# Reshaping a nanobody surface against a Bacteroidota endonuclease

The target is an endonuclease from Bacteroidota, an enzyme of the class that cuts nucleic acid strands internally; the chain used here may be one domain of it. The binder is a nanobody of 116 residues. Both chains are numbered sequentially from their first residue, so the nanobody numbers do not follow an antibody scheme.

Target sequence: MSHYVYIIQSLIDFSFYKGYSADPVKRLKQHNEGDCHYSSTKTPWKLVYVELCNSKPEALKREKALKKYSHAQIENLIASSKNIIRKFISN

Starting nanobody sequence: EVQLVESGGGLVQAGGSLGLSCSASGLSISSETMGWYRQAPGKQREFVARITTSGKTHYADTVKGRFTISRDNAKNTVYLQMNSLKPEDTAVYYCSSVGLLGEVYWGQGTLVTVSS

The predicted pose of the binder on its target:
């Protein structure tokens, strides 16, 4: 079972949401269908970052850390080699 | 090429009704979450309504009970029926589509002006 932290960006206000999932693509769909209360008014969302973690505890710790990152730190992270988003989305 | 084209915008008096439509080409809306958004001058684009592939609908609090979103997958078209219009509803209305992988397309918008 894979453990991912992910970041999505609102296309309305460009804010970031940080989360944990075994399936970031399915989780994105749930956000965009309005199934998540806090995110439903900020749809649509775009997946911008995925990072593989070795375990669920590691992923939860990483998620908590990412929630403290500034907007600029998140932009740098998105551009970094840690981002494996290309494995989840293509052209 | 994917295109979303809104139509039906115009000038209407407060209390009136207006129906918008959004025709899609280059994709099938049957696998898309479709939505309507609006942007008034000097304001951020805001959510109005959404309809999922299964037909589940969601509305902004400011339009609940007055606006209805619907889809016709056979015509590749999504609609927004706007009733009991208020001057605060004046905006450019945009159609959107959201695919499985988060692919988002926007229309060019149609202007709705509600006069008092």
């Amino acid at each position: 079972m894979s453990h991912y932290v992910y970041i999505i960006q609102s296309l309305i206000d460009f804010s970031f949401y940080k989360g944990y999932s075994a399936d970031p693509v399915k989780r994105l769909k749930q956000h965009n269908e309005g199934d998540c209360h806090y995110s439903s008014t900020k749809t649509p969302w775009k997946l911008v970052y995925v990072e593989l973690c070795n375990s669920k505890p590691e992923a939860l710790k990483r998620e908590k850390a990412l929630k403290k990152y500034s907007h600029a730190q998140i932009e740098n992270l998105i551009a970094s080699s840690k981002n494996i988003i290309r494995k989840f989305i293509s052209n | 090429e994917v295109q979303l084209v809104e139509s039906g915008g115009g000038l209407v008096q407060a209390g009136g009704s207006l129906g918008l439509s959004c025709s899609a080409s280059g994709l099938s809306i049957s696998s898309e979450t479709m939505g309507w958004y609006r942007q008034a001058p000097g304001k951020q684009r805001e959510f109005v309504a959404r309809i999922t592939t299964s037909g589940k609908t969601h509305y902004a609090d400011t339009v609940k009970g007055r606006f209805t979103i619907s889809r016709d997958n056979a015509k590749n078209t999504v609609y927004l029926q706007m009733n009991s219009l208020k001057p605060e509803d004046t905006a450019v209305y945009y159609c959107s589509s959201v695919g499985l992988l988060g692919e988002v397309y926007w229309g060019q918008g149609t202007l709705v002006t509600v006069s008092s």

The site combines a helical face, with Val25, Leu28, Lys29, Asn32 and Glu33, and neighboring loops that contribute Leu11, Ile12, Asp13, Gly34, Asp35, Thr41, Thr43, Pro44 and Ile89. Ser40 sits at the edge of a helix. The surface is therefore mixed: greasy patches lie beside two acidic residues, Glu33 and Asp35, and one basic one, Lys29.

In the starting model, the nanobody's framework covered part of this site. Tyr37 lay against the target's Ile12, Thr43 and Pro44 and hydrogen-bonded to Thr43, while Gln44, Arg45 and Trp106 touched Asp13, Ile12 and Pro44 between them. From CDR2, Arg50 reached Glu33, Ser40 and Thr43, Thr52 met Glu33, and Lys56 paired with Asp35. From CDR3, Val98, Leu100 and Val104 covered Asn32, Lys29, Leu11 and Pro44.

Structures and outcomes alike were computed, not measured at the bench. Changes were tried one after another, each on the best design so far, called the parent.

## 1. Gly102 to Tyr and Val104 to Ile

Both changes fell in CDR3. Gly102 made only marginal contact with the target's Leu28, Asn32 and Trp45, whereas Val104 sat firmly against Leu11 and Pro44.

The design scored far below the parent, which was kept. The model gave no trustworthy placement for either new side chain, so there are no new contacts to read. One possible reason is size: tyrosine is very much larger than glycine, and isoleucine slightly larger than valine. The pair was tested together, so neither change can be singled out.

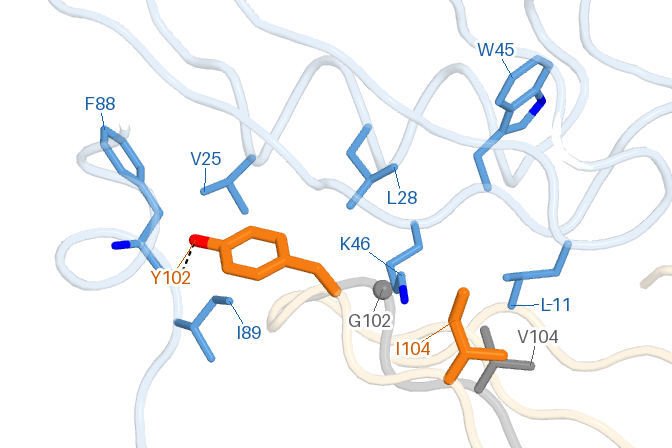
Gly102 to Tyr and Val104 to Ile, with the old side chains in gray, the new ones in orange and target residues including Leu11, Leu28 and Trp45 in blue. In every panel, a dashed line is a polar contact in that particular model; a bond that most other predictions lack is treated as absent in the text.

## 2. Thr52 to Ser

Thr52, in CDR2, rested against the target's Glu33. Serine keeps the hydroxyl but drops the methyl group.

This single change was predicted to weaken binding, and the parent stayed in place. The new side chain could not be placed with confidence. The missing methyl is the only chemical difference, so the likely cause is that it supplied useful contact beside Glu33.

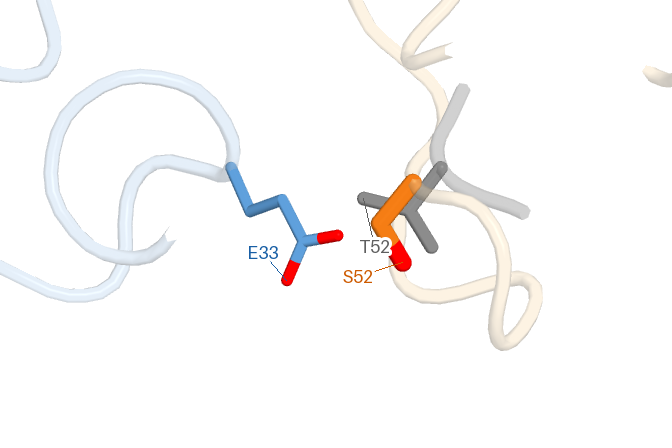
Thr52 to Ser, shown beside the target's Glu33.

## 3. Val98 to Ile and Leu101 to Phe

These CDR3 residues played different roles. Val98 was in close contact with the target's Asn32 and Pro44, while Leu101 only grazed Val25, Leu28, Phe88 and Ile89.

The design scored level with the parent, so neither change was carried forward. Ile98 held the same two contacts as valine. Phe101 still made only slight contact, now with Leu28 and Ile89. Swapping one hydrophobic side chain for another probably altered too little of the chemistry to matter.

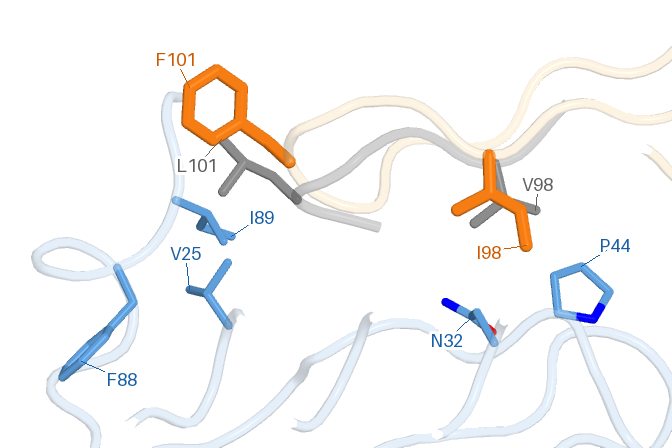
Val98 to Ile and Leu101 to Phe, with the target's Val25, Asn32, Pro44, Phe88 and Ile89.

## 4. Arg50 to Tyr and Leu101 to Lys

Arg50 is a CDR2 residue with several partners: it touched the target's Glu33 and Thr43, and its side chain hydrogen-bonded to Thr43 and to the backbone of Ser40. Leu101 was still the loosely placed CDR3 residue near Val25, Leu28, Phe88 and Ile89.

Together the changes were predicted to be harmful, and the parent was retained. Neither new residue had a reliable pose. Tyrosine lacks arginine's positive charge, which may have been valuable near Glu33, but the simultaneous change at 101 leaves the blame unassigned.

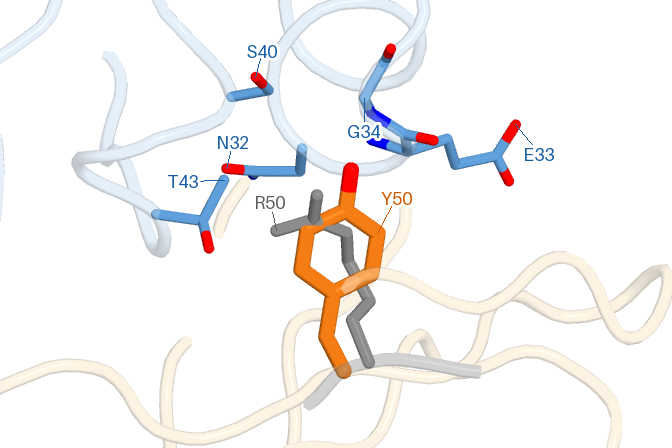
Arg50 to Tyr, with the target's Asn32, Glu33, Gly34, Ser40 and Thr43.

## 5. Lys56 to Gln and Val104 to Phe

Lys56, in CDR2, formed a salt bridge with the target's Asp35. Val104, in CDR3, sat against Leu11 and Pro44.

Predicted affinity decreased, and the parent was unchanged. The model offered no dependable position for either replacement. Glutamine is uncharged and cannot form a salt bridge with Asp35, which may explain part of the drop; phenylalanine's extra bulk at 104 could be another part, and this design does not separate them.

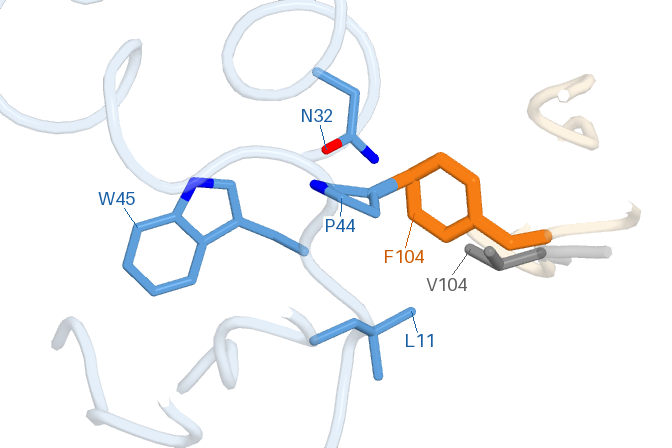
Val104 to Phe, with the target's Leu11, Asn32, Pro44 and Trp45.

## 6. His58 to Asn

His58 lies near the end of CDR2, where it made only light contact with the target's Glu33 and Gly34.

The change was predicted to be helpful, and Asn58 became part of the new parent. Yet the contacts hardly moved: asparagine brushed the same two residues just as lightly. They do not explain the gain.

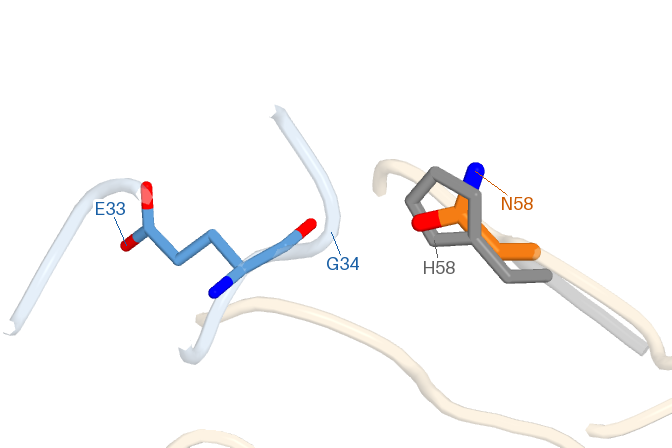
His58 to Asn, with the target's Glu33 and Gly34.

## 7. Thr52 to Arg and Leu101 to Thr

Thr52 again lay against the target's Glu33, and Leu101 skimmed Val25, Leu28 and Ile89.

This design scored below the parent, which remained the Asn58 version. Arg52 did gain contacts: its side chain hydrogen-bonded to the backbone of Glu33, stayed against that residue and formed a salt bridge with Asp35. Meanwhile, the binder's Lys56 lost its own salt bridge with Asp35, and Phe47 lost its contact with Thr41. Thr101 kept only a slight touch on Leu28. A plausible reading is that one positive charge displaced another, although the change at 101 may also have contributed.

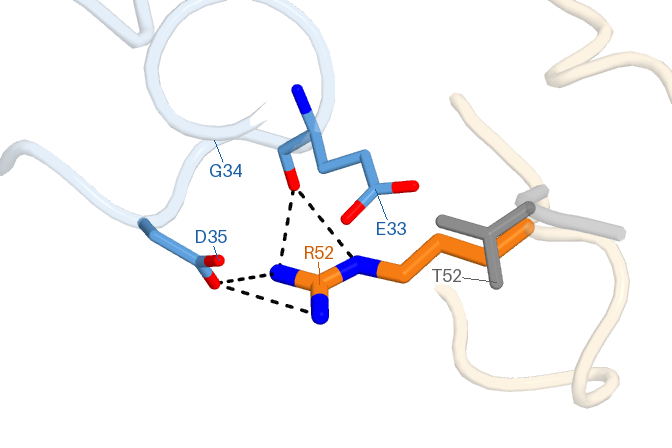
Thr52 to Arg, with the target's Glu33, Gly34 and Asp35.

## 8. Val104 to Pro

Val104 was tested alone here. It still covered the target's Leu11 and Pro44 from CDR3.

The design scored far below the parent, and valine stayed. No confident placement emerged for Pro104. Proline's ring restricts the backbone, so it may have disturbed the loop's shape, a cost that its hydrophobic character would not offset.

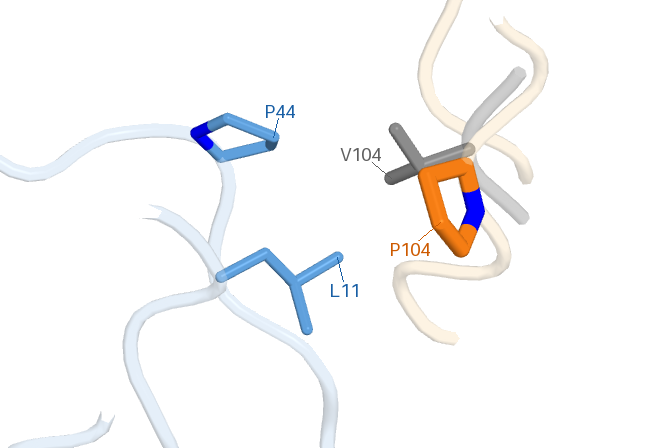
Val104 to Pro, with the target's Leu11 and Pro44.

## 9. Thr52 to Tyr, Leu101 to Gln and Val104 to Trp

Three positions changed at once. Thr52 touched the target's Glu33, Leu101 lightly met Val25, Leu28 and Ile89, and Val104 rested on Leu11 and Pro44.

Predicted affinity decreased sharply, and the parent did not change. None of the three new side chains could be located reliably. Two of them, tyrosine and tryptophan, are much larger than the residues they replaced, so crowding is a reasonable suspicion, but the design cannot show which change did the damage.

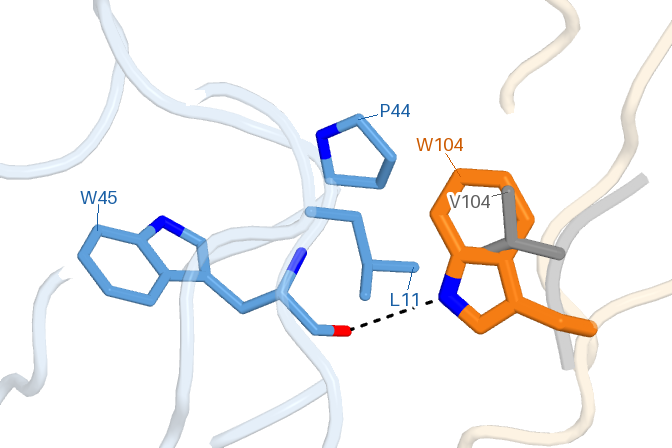
Val104 to Trp, with the target's Leu11, Pro44 and Trp45.

## 10. Leu101 to Arg

Leu101 was now changed by itself. Until this point it had only slight contact with the target's Val25, Leu28 and Ile89.

The change was predicted to strengthen binding, and Arg101 joined Asn58 in the new parent. Its side chain hydrogen-bonded to the backbone of Phe88. That probably accounts for some of the gain, since leucine's side chain cannot form a hydrogen bond at all.

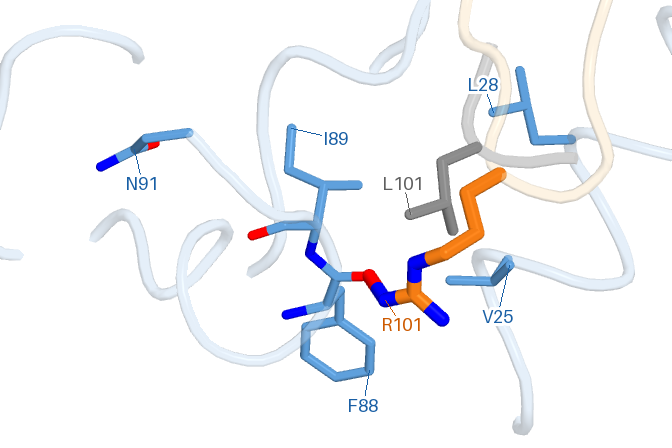
Leu101 to Arg, with the target's Val25, Leu28, Phe88, Ile89 and Asn91.

## 11. Val98 to Ile

In the current parent, Val98 touched the target's Asn32 from CDR3. Isoleucine adds one methylene group.

The outcome was indistinguishable from the parent, so valine was kept. Ile98 touched Pro44 as well as Asn32, but the binder's Arg50 gave up its packing against Thr43. The small gain and the small loss may have roughly cancelled.

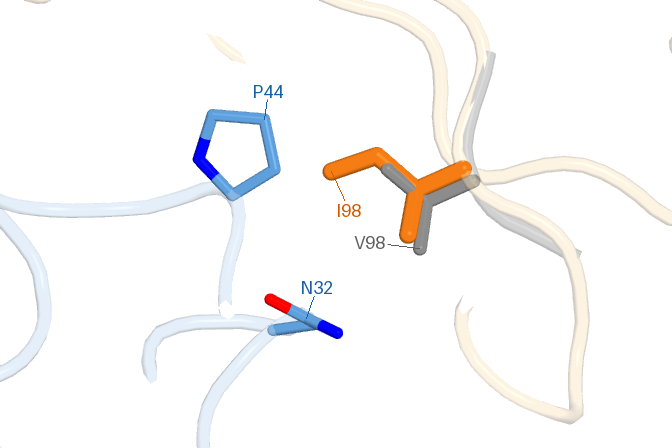
Val98 to Ile, with the target's Asn32 and Pro44.

## 12. Lys56 to Arg

Lys56 held its salt bridge with the target's Asp35. Arginine preserves the positive charge on a different head group.

The swap was predicted to be harmless, neither raising nor lowering the score appreciably, and lysine stayed. Arg56 kept the salt bridge and added a side-chain hydrogen bond to the backbone of Glu33, while Arg50 lost its packing against Thr43. The charge facing Asp35 was already in place, which may be why arginine offered no clear advantage.

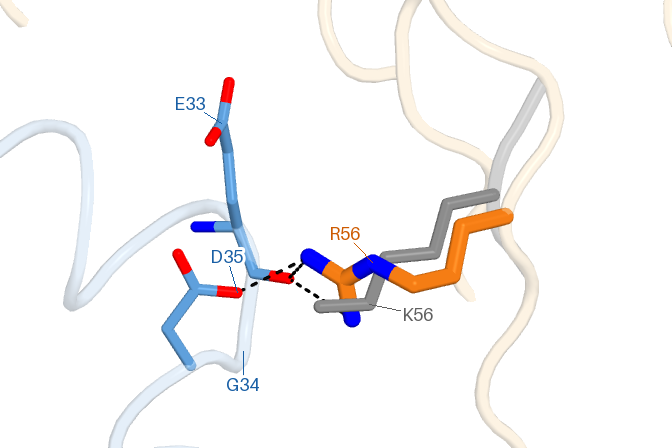
Lys56 to Arg, with the target's Glu33, Gly34 and Asp35.

## 13. Thr52 to Arg

This change returned without a partner. Thr52 still sat against the target's Glu33, and Arg101 remained in place.

The design was again predicted to weaken binding, and the parent kept threonine. Arg52 touched Glu33, hydrogen-bonded to its backbone and formed a salt bridge with Asp35, but Lys56 once more lost its own bridge to Asp35. The new charge pair seems to have replaced an existing one, not added to it.

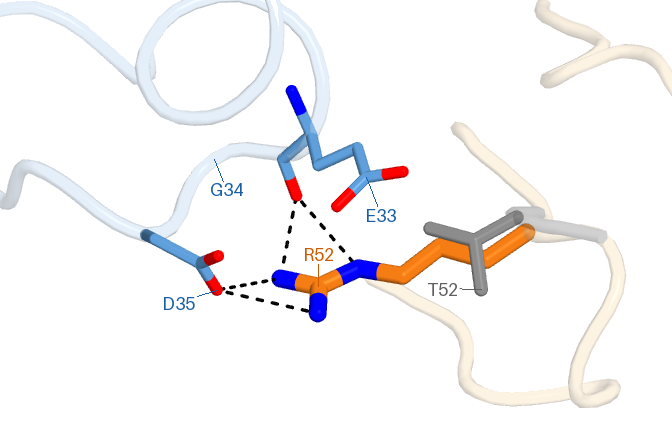
Thr52 to Arg on the later parent, with the target's Glu33, Gly34 and Asp35.

## 14. Ser28 to Thr, Thr52 to Val and Leu100 to Val

Ser28, in CDR1, had no lasting contact with the target. Thr52 lay against Glu33, and Leu100, in CDR3, lay against Lys29.

The combination scored above the parent, and all three changes were carried forward. Val52 still met Glu33 and Val100 still met Lys29, while Thr28 remained out of contact. Arg50 lost its packing against Thr43. The contact list therefore does not account for the gain, and credit cannot be divided among the three.

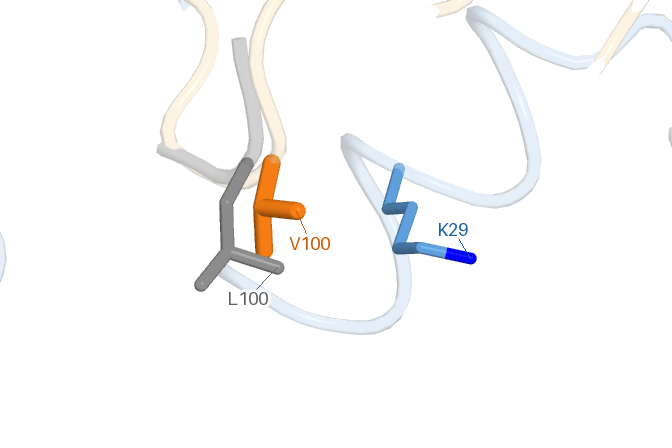
Leu100 to Val, with the target's Lys29.

## 15. Asn58 to Gln

Asn58, gained earlier, lightly touched the target's Glu33 and Gly34. Glutamine has the same amide group on a side chain one carbon longer.

Predicted affinity was essentially unchanged, and asparagine stayed. Gln58 did hydrogen-bond to the backbone of Gly34 and pack against that residue. The extra contact brought no visible benefit, possibly because a longer, more flexible side chain pays more to be held still.

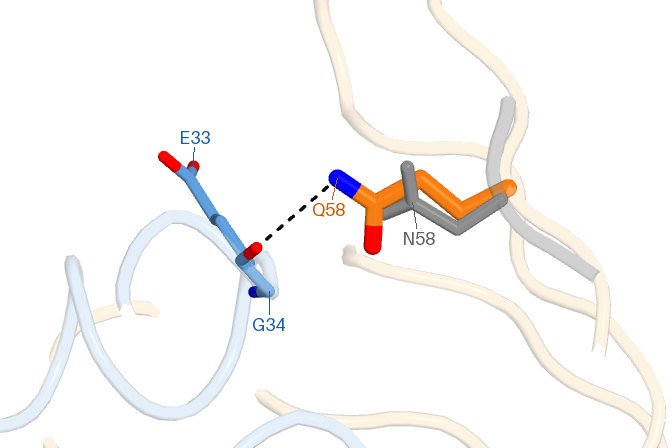
Asn58 to Gln, with the target's Glu33 and Gly34.

## 16. Thr53 to His and Val98 to Ile

Thr53, in CDR2, made slight contact with the target's Glu33. Val98 sat against Asn32 and Pro44.

This pair was predicted to be helpful, and both changes entered the new parent. His53 formed a hydrogen bond with Glu33, and Ile98 preserved valine's two contacts. Isoleucine at 98 had made no difference when tested alone on an earlier parent, so the new polar contact from His53 is the likelier source of the gain, though the pair was not separated here.

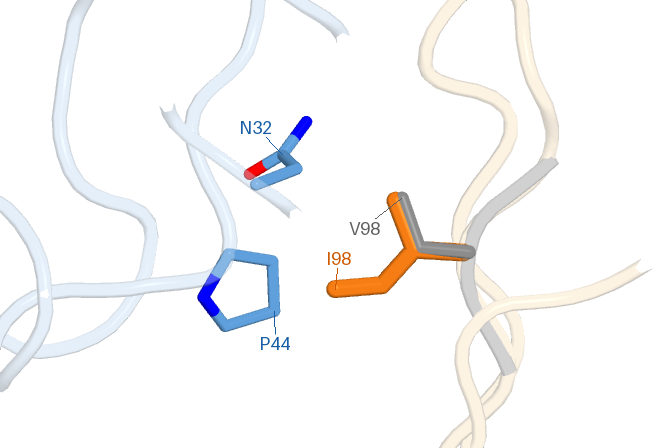
Val98 to Ile, with the target's Asn32 and Pro44.

## 17. Asn58 to Asp and Ile98 to Arg

Asn58 again had light contact with the target's Glu33 and Gly34. Ile98 rested against Asn32 and Pro44.

The design scored far below the parent, which was left as it stood. Neither new side chain had a pose worth trusting. Each change put a charge where there had been none; aspartate would bring a negative one close to Glu33, where repulsion is expected. How much each change cost is unknown.

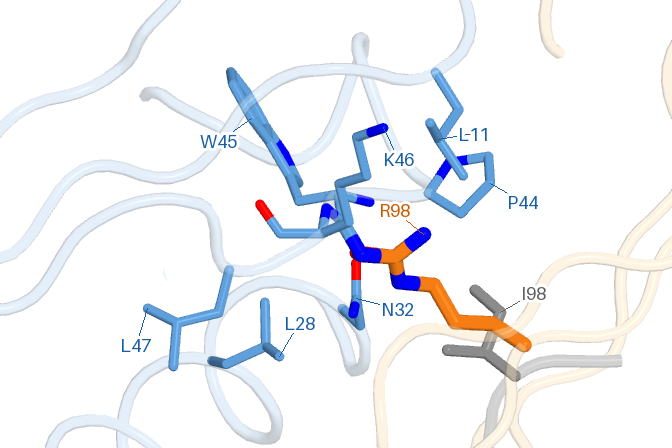
Ile98 to Arg, with target residues including Leu11, Asn32, Pro44 and Trp45.

## 18. Arg50 to Ser and Val100 to Glu

Arg50 packed against the target's Glu33 and hydrogen-bonded through its side chain to Thr43 and the Ser40 backbone. Val100 lay against Lys29.

The two changes were predicted to be harmful together, and the parent was kept. Ser50 had no lasting contact with the target, while Glu100 still touched Lys29. Elsewhere, Asn58 hydrogen-bonded to the backbone of Glu33 and Arg101 packed against Val25. Serine is too short to replace arginine's reach, which probably outweighed these gains, though Glu100 may share the blame.

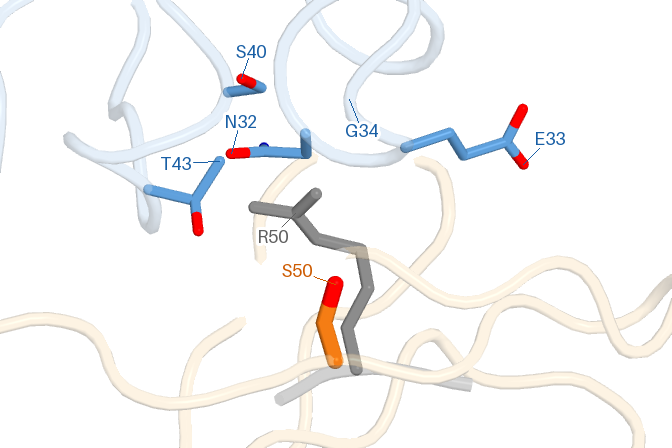
Arg50 to Ser, with the target's Asn32, Glu33, Gly34, Ser40 and Thr43.

## The best design

The best design was the one that gained His53 and Ile98. Relative to the start it carried Thr28, Val52, His53, Asn58, Ile98, Val100 and Arg101, and it scored far above the starting nanobody. Its modelled interface was confident.

Final nanobody sequence: EVQLVESGGGLVQAGGSLGLSCSASGLTISSETMGWYRQAPGKQREFVARIVHSGKTNYADTVKGRFTISRDNAKNTVYLQMNSLKPEDTAVYYCSSIGVRGEVYWGQGTLVTVSS

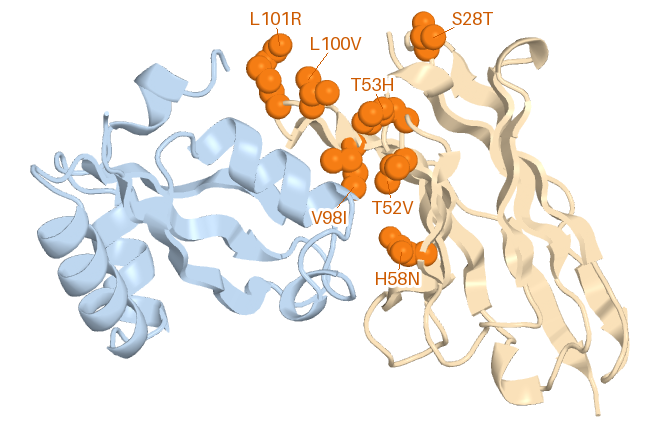
The whole final complex, with the target in pale blue, the binder in pale orange and the side chains that differ from the start as orange spheres.

## What this target wants from a binder

The predictions favor a binder that keeps its framework contacts, with Tyr37 on the target's Ile12, Thr43 and Pro44, and puts positive charge opposite the acidic patch. At 56, lysine and arginine scored alike, both paired with Asp35; the only uncharged substitute, glutamine, came in a losing pair. Arg50 appears worth keeping for its reach to Glu33, Ser40 and Thr43, although both of its replacements were tested alongside other changes.

Position 52 calls for a compact side chain against Glu33. Serine and arginine each lost on their own, and valine was accepted as part of a winning trio. A second positive charge there took Asp35 away from Lys56. At 53, histidine's hydrogen bond to Glu33 looks useful, with the reservation that Ile98 arrived with it. At 58, asparagine beat histidine outright and glutamine matched it, while aspartate is best avoided beside Glu33, a caution that rests on a paired test.

In CDR3, position 98 suits valine or isoleucine against Asn32 and Pro44, and arginine there appeared in a design that fared very badly. Position 100 tolerates a small hydrophobic residue beside Lys29. Position 101 favors arginine, which can reach the backbone of Phe88. Val104 is best left alone: proline failed badly by itself, and isoleucine, phenylalanine and tryptophan all appeared in losing combinations.

The broader lesson is that a new contact helps only if it does not cost an old one, and that even a free contact may add nothing. Arg52 showed the first and Gln58 the second, at least as far as computation can tell.